Client: The target is N-acetylmuramoyl-L-alanine amidase from Gammaproteobacteria.

Target sequence: MVIMKTCALVIGHKKNSPGAVNPTDGLSEFVFNEELAKAIESRVRGVFVQRVYRRTYSSLPEDINELEPNFIVSLHCNAFNRSATGTEVLYYHRSKTGKKIAEVLQNKLVDALGLTDRGIKAKSSEDRGGYLLKKTDAPCLIAEPFFIDNDDDLLTAQRHMGALIDAYTLAIEEMAECFA

Starting minibinder sequence: MTEEEKVADAMVAIIKKIADGTPTDDDIKLLEEYVNKYLGNVPPDSPNDLLDAAFKVLRLHLGDGEVEKLIAEVD

Backbone model:
Amino acid sequence: MVIMKTCALVIGHKKNSPGAVNPTDGLSEFVFNEELAKAIESRVRGVFVQRVYRRTYSSLPEDINELEPNFIVSLHCNAFNRSATGTEVLYYHRSKTGKKIAEVLQNKLVDALGLTDRGIKAKSSEDRGGYLLKKTDAPCLIAEPFFIDNDDDLLTAQRHMGALIDAYTLAIEEMAECFA
Amino acid sequence: MTEEEKVADAMVAIIKKIADGTPTDDDIKLLEEYVNKYLGNVPPDSPNDLLDAAFKVLRLHLGDGEVEKLIAEVD
């Protein structure tokens, strides 16, 4: 009997506080990533994917830890100055497994979108994203595949949505192999 | 209100705009100027490095507790 691994697939932000928006068309981080999460969840095979909605920022790590996942992927979009571009994945600086699975995800996202490879980023508890990365028991990634406030990045993600969904799906299946 | 308090308030406002996707070019330039004033040069084309540096400056001026509240609001 093969024991199925579990991935917590976390949708960044929430409906009533949806994160960054594209200033041209108003598409929010939450709206984009909720649709993305549903597509990933329906396609992943061999891994049990649990879609997670944020209740509050402070309760989120505890809510995830209650599920006892093998690993965690938090779906976000980047934002800065409407001109910054590219793909990055954040992981906790002291997590060797987090670094390994961040590399898997980063490589597939870059291949899917063809945007600038900004690399994987080690984060401490004091950095943006650090609270989630530090407080979760399992290895945790924060994925930022593109800058939602950059019209060209958003257009690229929308045009390559199928490839983006495939990249996450295949990455989650590959990441599960890192756990016994 | 001290100059440092005025700078910190301005930096907080800019960070919230960045998190919403709505900063102006002048907002970004001003944030860079404040970070450089207190930490020295930061690579200007590295969004994460600039924001991480901005949070370091804010921790120096506001303390960790106030910065954690800001991060909770924008993350």

Consultant: All structures and binding effects discussed here are computed predictions rather than measurements.

Client: How does the binder fare with D to Y at position 52 and F to Q at position 55?

Consultant: Predicted affinity is far lower, so the starting design remains the template, the best design so far. In its helix 3, D52 forms a salt bridge with target K123, and F55 rests against target R128. The mutant cannot be placed reliably, so blaming the lost charge or ring is only an inference.

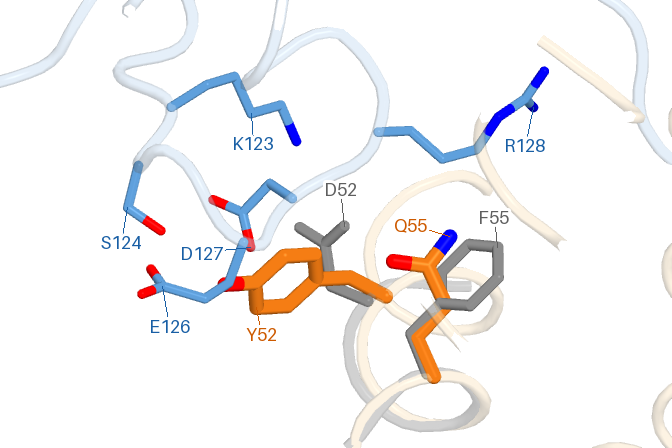
D to Y at position 52 and F to Q at position 55 are overlaid on the template's pose, with old side chains gray, new ones orange and target residues, including K123 and R128, blue. Dashes in these pictures mark polar contacts in a single prediction; the text goes by what most predictions agree on, which may be fewer bonds.

Client: What about L to F at position 51 and D to S at position 75?

Consultant: This pair is predicted to improve binding and becomes the template. Binder L51 only grazes target R128, whereas F51 packs against it, plausibly because a ring suits arginine's flat end. Binder S75 gives up the aspartate's salt bridge to R128 but keeps backbone hydrogen bonds to target H13 and R54. Neither substitution can be credited alone.

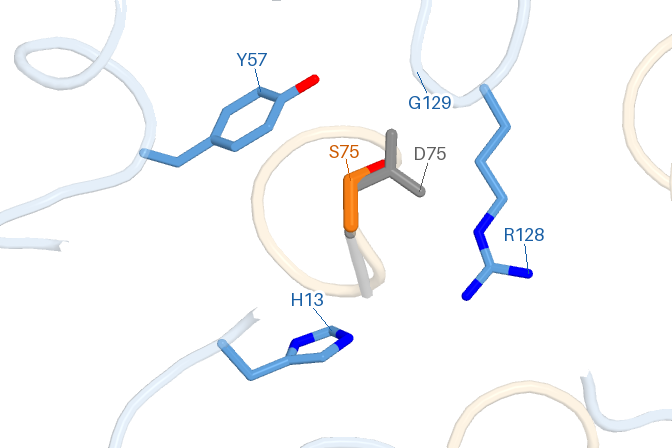
D to S at position 75 is shown with target H13, Y57, R128 and G129.

Client: And G to N at position 21, D to P at position 52 and A to R at position 72?

Consultant: They are computed to be strongly unfavorable. In the template, loop residue G21 lies near target A20 and V21, D52 pairs with target K123, and A72 touches target Y57. The mutant has no dependable pose to compare. Proline may disrupt helix 3, and asparagine may crowd the loop.

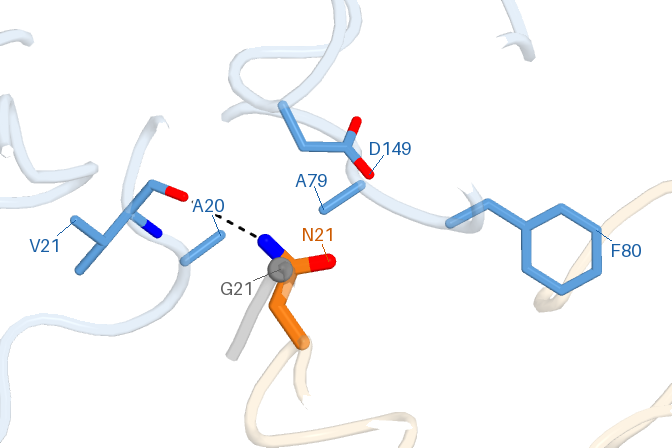
G to N at position 21 appears beside target A20, V21 and A79.

Client: What happens with D to E at position 52 and F to M at position 55?

Consultant: Predicted affinity is much lower. Binder E52 retains the salt bridge to target K123 but loses aspartate's packing against target D127 and its hydrogen bond to the R128 backbone. Binder M55 makes no lasting contact where F55 meets R128. Preserving charge and hydrophobicity seems insufficient without the matching shapes.

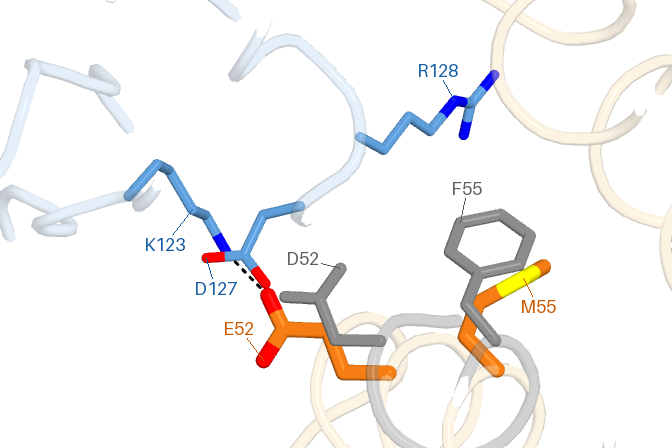
D to E at position 52 and F to M at position 55 are drawn with target K123, D127 and R128.

Client: How about I to L at position 28, D to T at position 45 and P to A at position 47?

Consultant: Predicted affinity is far higher, making this mutant the template. Binder L28 keeps isoleucine's contacts with target F80 and N81. Binder T45 hydrogen-bonds to target R118 through both backbone and side chain, where D45 hardly reaches it. Binder A47 trades proline's packing against target F80 and F147 for a backbone hydrogen bond with target A79, perhaps using the amide hydrogen that proline lacks. Binder D20 also switches from target V21 to S17 and G19. The gain belongs to the set.

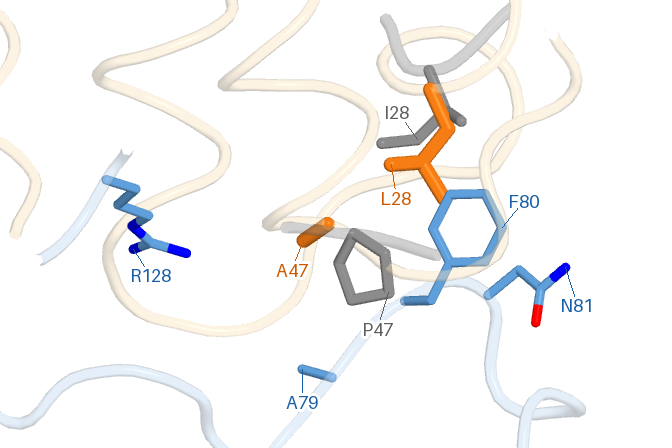
P to A at position 47 and I to L at position 28 appear near target A79, F80 and N81, with the old binder overlaid on the new pose.

Client: What do D to W at position 25 and S to Y at position 46 do?

Consultant: They are predicted to impair binding severely. The template's D25 forms a salt bridge with target R82, and its S46 sits against target F147. The large rings may not fit, but no trustworthy pose emerges to confirm that.

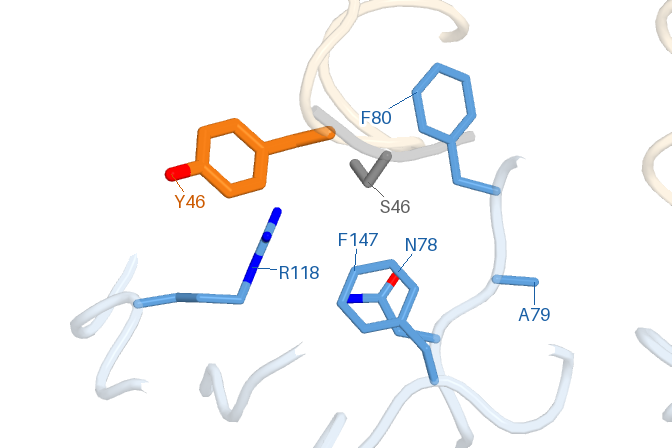
S to Y at position 46 is overlaid on the template's pose near target F80, R118 and F147.

Client: And D to E at position 25 with S to H at position 46?

Consultant: That mutant is computed to be highly unfavorable. Binder E25 loses the bridge to target R82, while H46 leaves target F147 to hydrogen-bond with R118 and touch K121. Binder D20 also lets go of target S17 and G19, suggesting that the new contacts come at a cost elsewhere.

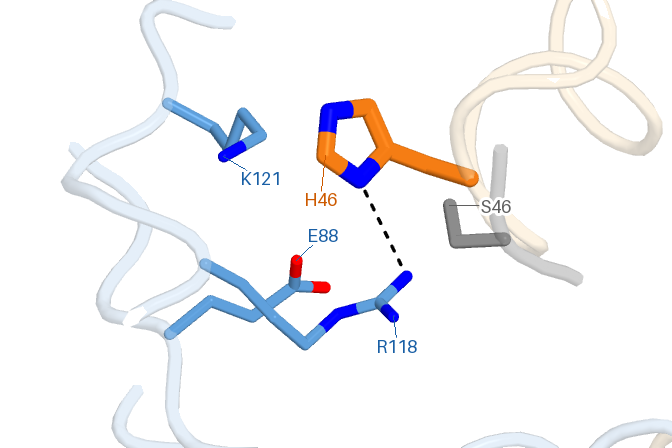
S to H at position 46 is shown with target E88, R118 and K121, with the old binder overlaid on the new pose.

Client: What follows from L to V at position 50 and R to L at position 59?

Consultant: Much lower predicted affinity. Binder V50 engages target F80 more than leucine does, but L59 loses arginine's contact with target E126, and binder D20 loses target S17 and G19. A long, positive side chain may suit the acidic E126 better, although its effect is not isolated.

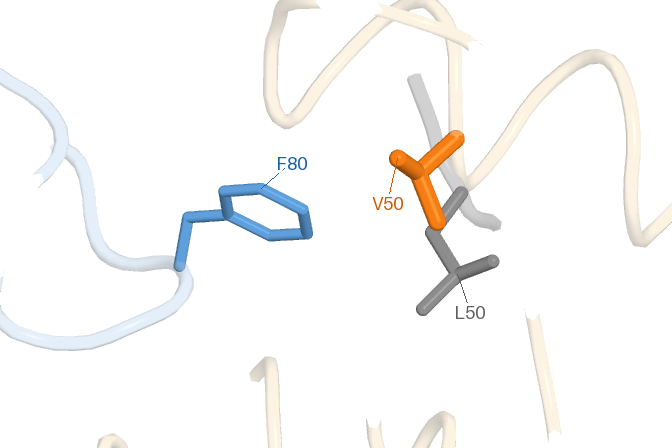
L to V at position 50 is drawn beside target F80.

Client: How do F to W at position 55 and R to G at position 59 fare?

Consultant: The pair is predicted to impair binding greatly. It replaces the template's F55, against target R128, and its R59, against target E126. The mutant's placement is too uncertain to read contacts from. Tryptophan might be too bulky, and glycine could loosen the helix.

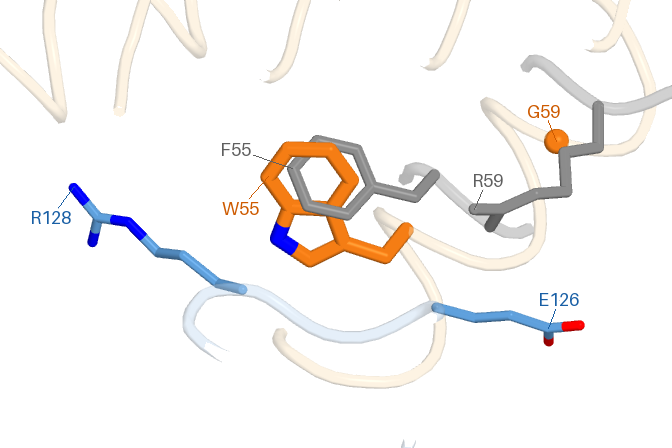
F to W at position 55 and R to G at position 59 are overlaid on the template's pose beside target E126 and R128.

Client: What about D to N at position 20 and N to T at position 48?

Consultant: Predicted affinity is far lower. Binder N20 only brushes target S17 and G19, where aspartate forms hydrogen bonds, and neighboring binder G21 and T22 lose their bonds to the target backbone. Binder T48 keeps a hydrogen bond to target R128 but loses the one to E144. Threonine may lack the reach to link both.

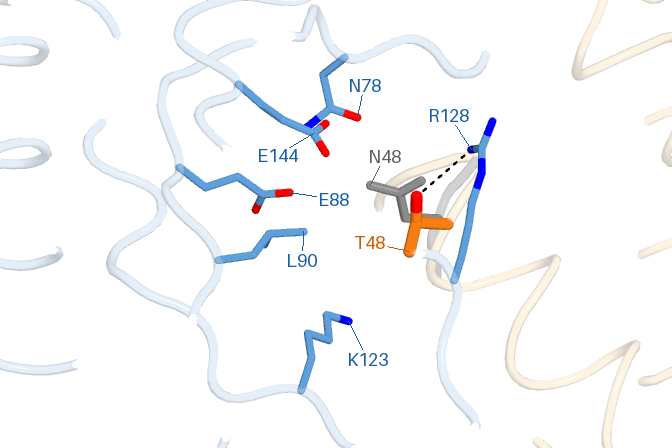
N to T at position 48 appears among target residues including E88, R128 and E144.

Client: And N to E at position 48 with F to P at position 51?

Consultant: These substitutions are computed to be very unfavorable. They remove the N48 amide that links target R128 and E144, along with the F51 ring against R128. Without a reliable pose the cause is uncertain, but glutamate could repel E144 and proline could distort helix 3.

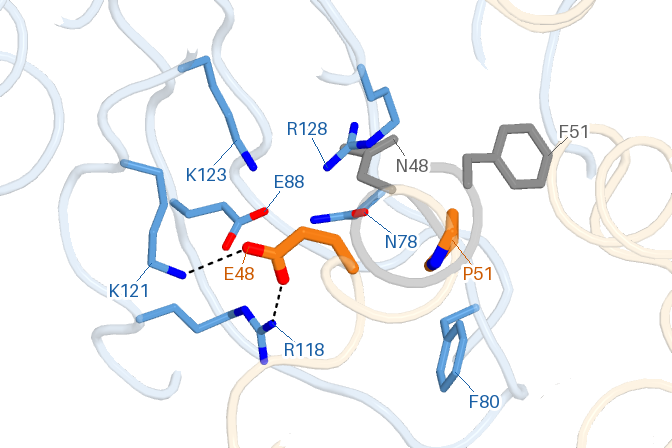
N to E at position 48 and F to P at position 51 are overlaid on the template's pose near target E88, K123 and R128.

Client: What comes of F to W at position 51, D to S at position 52 and A to R at position 72?

Consultant: Together they are predicted to impair binding sharply. Binder W51 still lies against target R128, and R72 adds target Y131 to alanine's contact with Y57. Binder S52, however, loses the salt bridge to target K123 and the bond to the R128 backbone, while binder D20 loses target S17 and G19. Those losses plausibly outweigh the added packing.

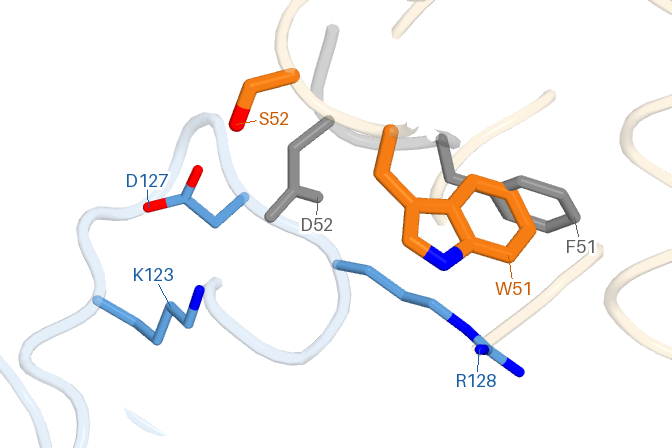
D to S at position 52 and F to W at position 51 are shown with target K123, D127 and R128.

Client: How about D to E at position 25 and A to L at position 47?

Consultant: Predicted affinity is higher, and this mutant becomes the template. Binder E25 gives up the salt bridge to target R82, while L47 keeps alanine's backbone bond with target A79. These contacts do not explain the gain. Since E25 also occurs in the unfavorable H46 mutant, that earlier loss may owe more to the histidine.

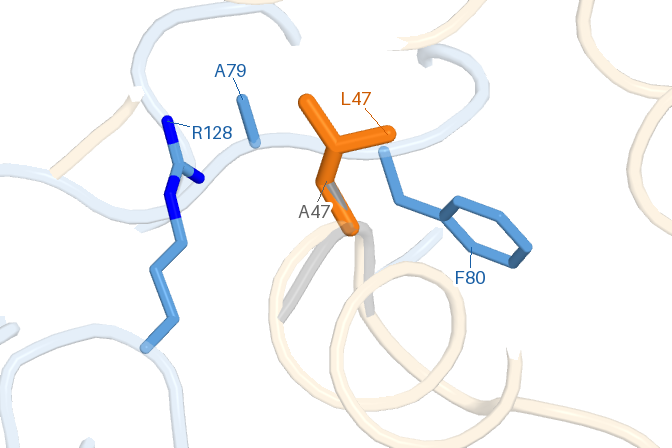
A to L at position 47 is drawn with target A79, F80 and R128.

Client: What about T to D at position 45, A to K at position 72 and S to V at position 75?

Consultant: The combination is computed to be strongly unfavorable. Binder D45 replaces threonine's side-chain hydrogen bond to target R118 with a salt bridge, and K72 reaches target S58 and Y131, where alanine only skims Y57. Binder V75 loses serine's backbone bond to target R54 and its packing against Y57. A loosened binder terminus could be responsible, though the substitutions are not separated.

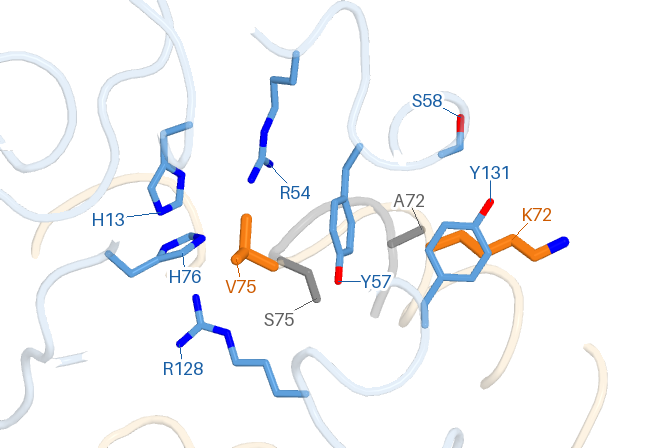
S to V at position 75 and A to K at position 72 appear with target R54, Y57, S58 and Y131.

Client: And F to I at position 51 with A to I at position 72?

Consultant: Predicted affinity is much lower. Binder I51 still touches target R128, and I72 exchanges a glancing contact with target Y57 for packing against S58 and Y131. Other packing appears too, but binder D20 loses its bonds to target S17 and G19. The new shapes may shift the binder at that loop's expense.

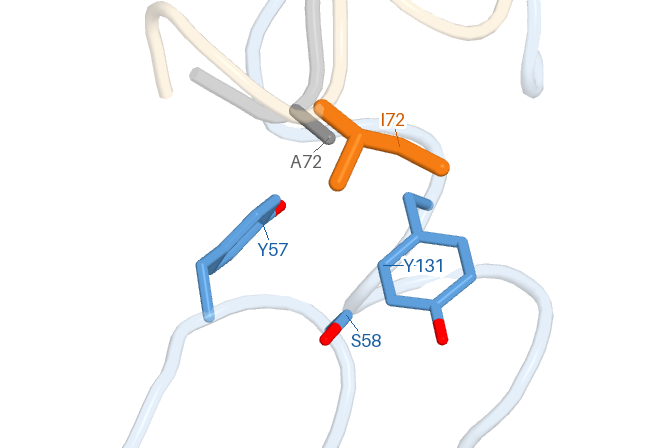
A to I at position 72 is shown beside target Y57, S58 and Y131.

Client: Which design comes out best overall?

Consultant: The template carrying E25, L28, T45, L47, F51 and S75. Its predicted affinity is far higher than the starting design's, and its interface is modelled with confidence.

Final sequence: MTEEEKVADAMVAIIKKIADGTPTEDDLKLLEEYVNKYLGNVPPTSLNDLFDAAFKVLRLHLGDGEVEKLIAEVS

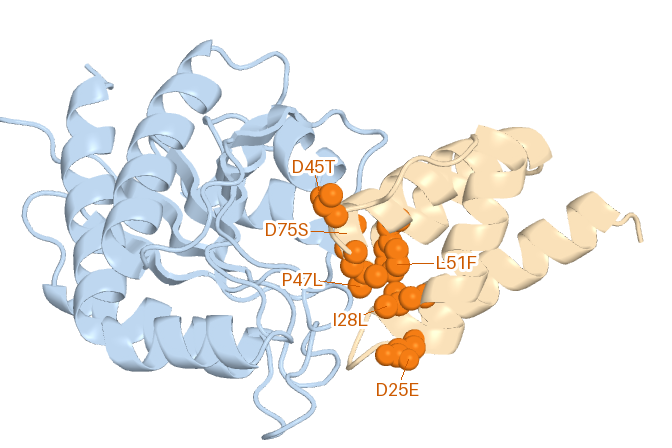
The final complex shows the target in pale blue and the binder in pale orange, with side chains that differ from the start as orange spheres.

Client: What does this target want from a binder?

Consultant: The predictions favor a helix 3 fitted around target R128, although every mutant combines substitutions, so individual preferences are inferred. That means phenylalanines at binder positions 51 and 55, an asparagine at 48 linking target R128 and E144, and a short acidic side chain at 52 reaching target K123 and the R128 backbone. Arginine at 59 suits target E126.

They also favor hydrogen bonds involving the backbone. Binder D20, G21 and T22 hold the target loop from S17 to V21, binder T45 meets target R118, and alanine or leucine at 47 bonds to target A79. At the terminus, binder V74 and S75 bond to target R128 and R54, respectively. An aliphatic residue at 28 covers target F80, and a small one at 46 fits against target F147.

The predictions argue against proline at 51 or 52, rings at 46 and bulky replacements for alanine at 72. Extra packing or a new salt bridge appears to be a poor trade when it costs the hydrogen bonds of the binder's D20 loop or its terminal bond to target R54.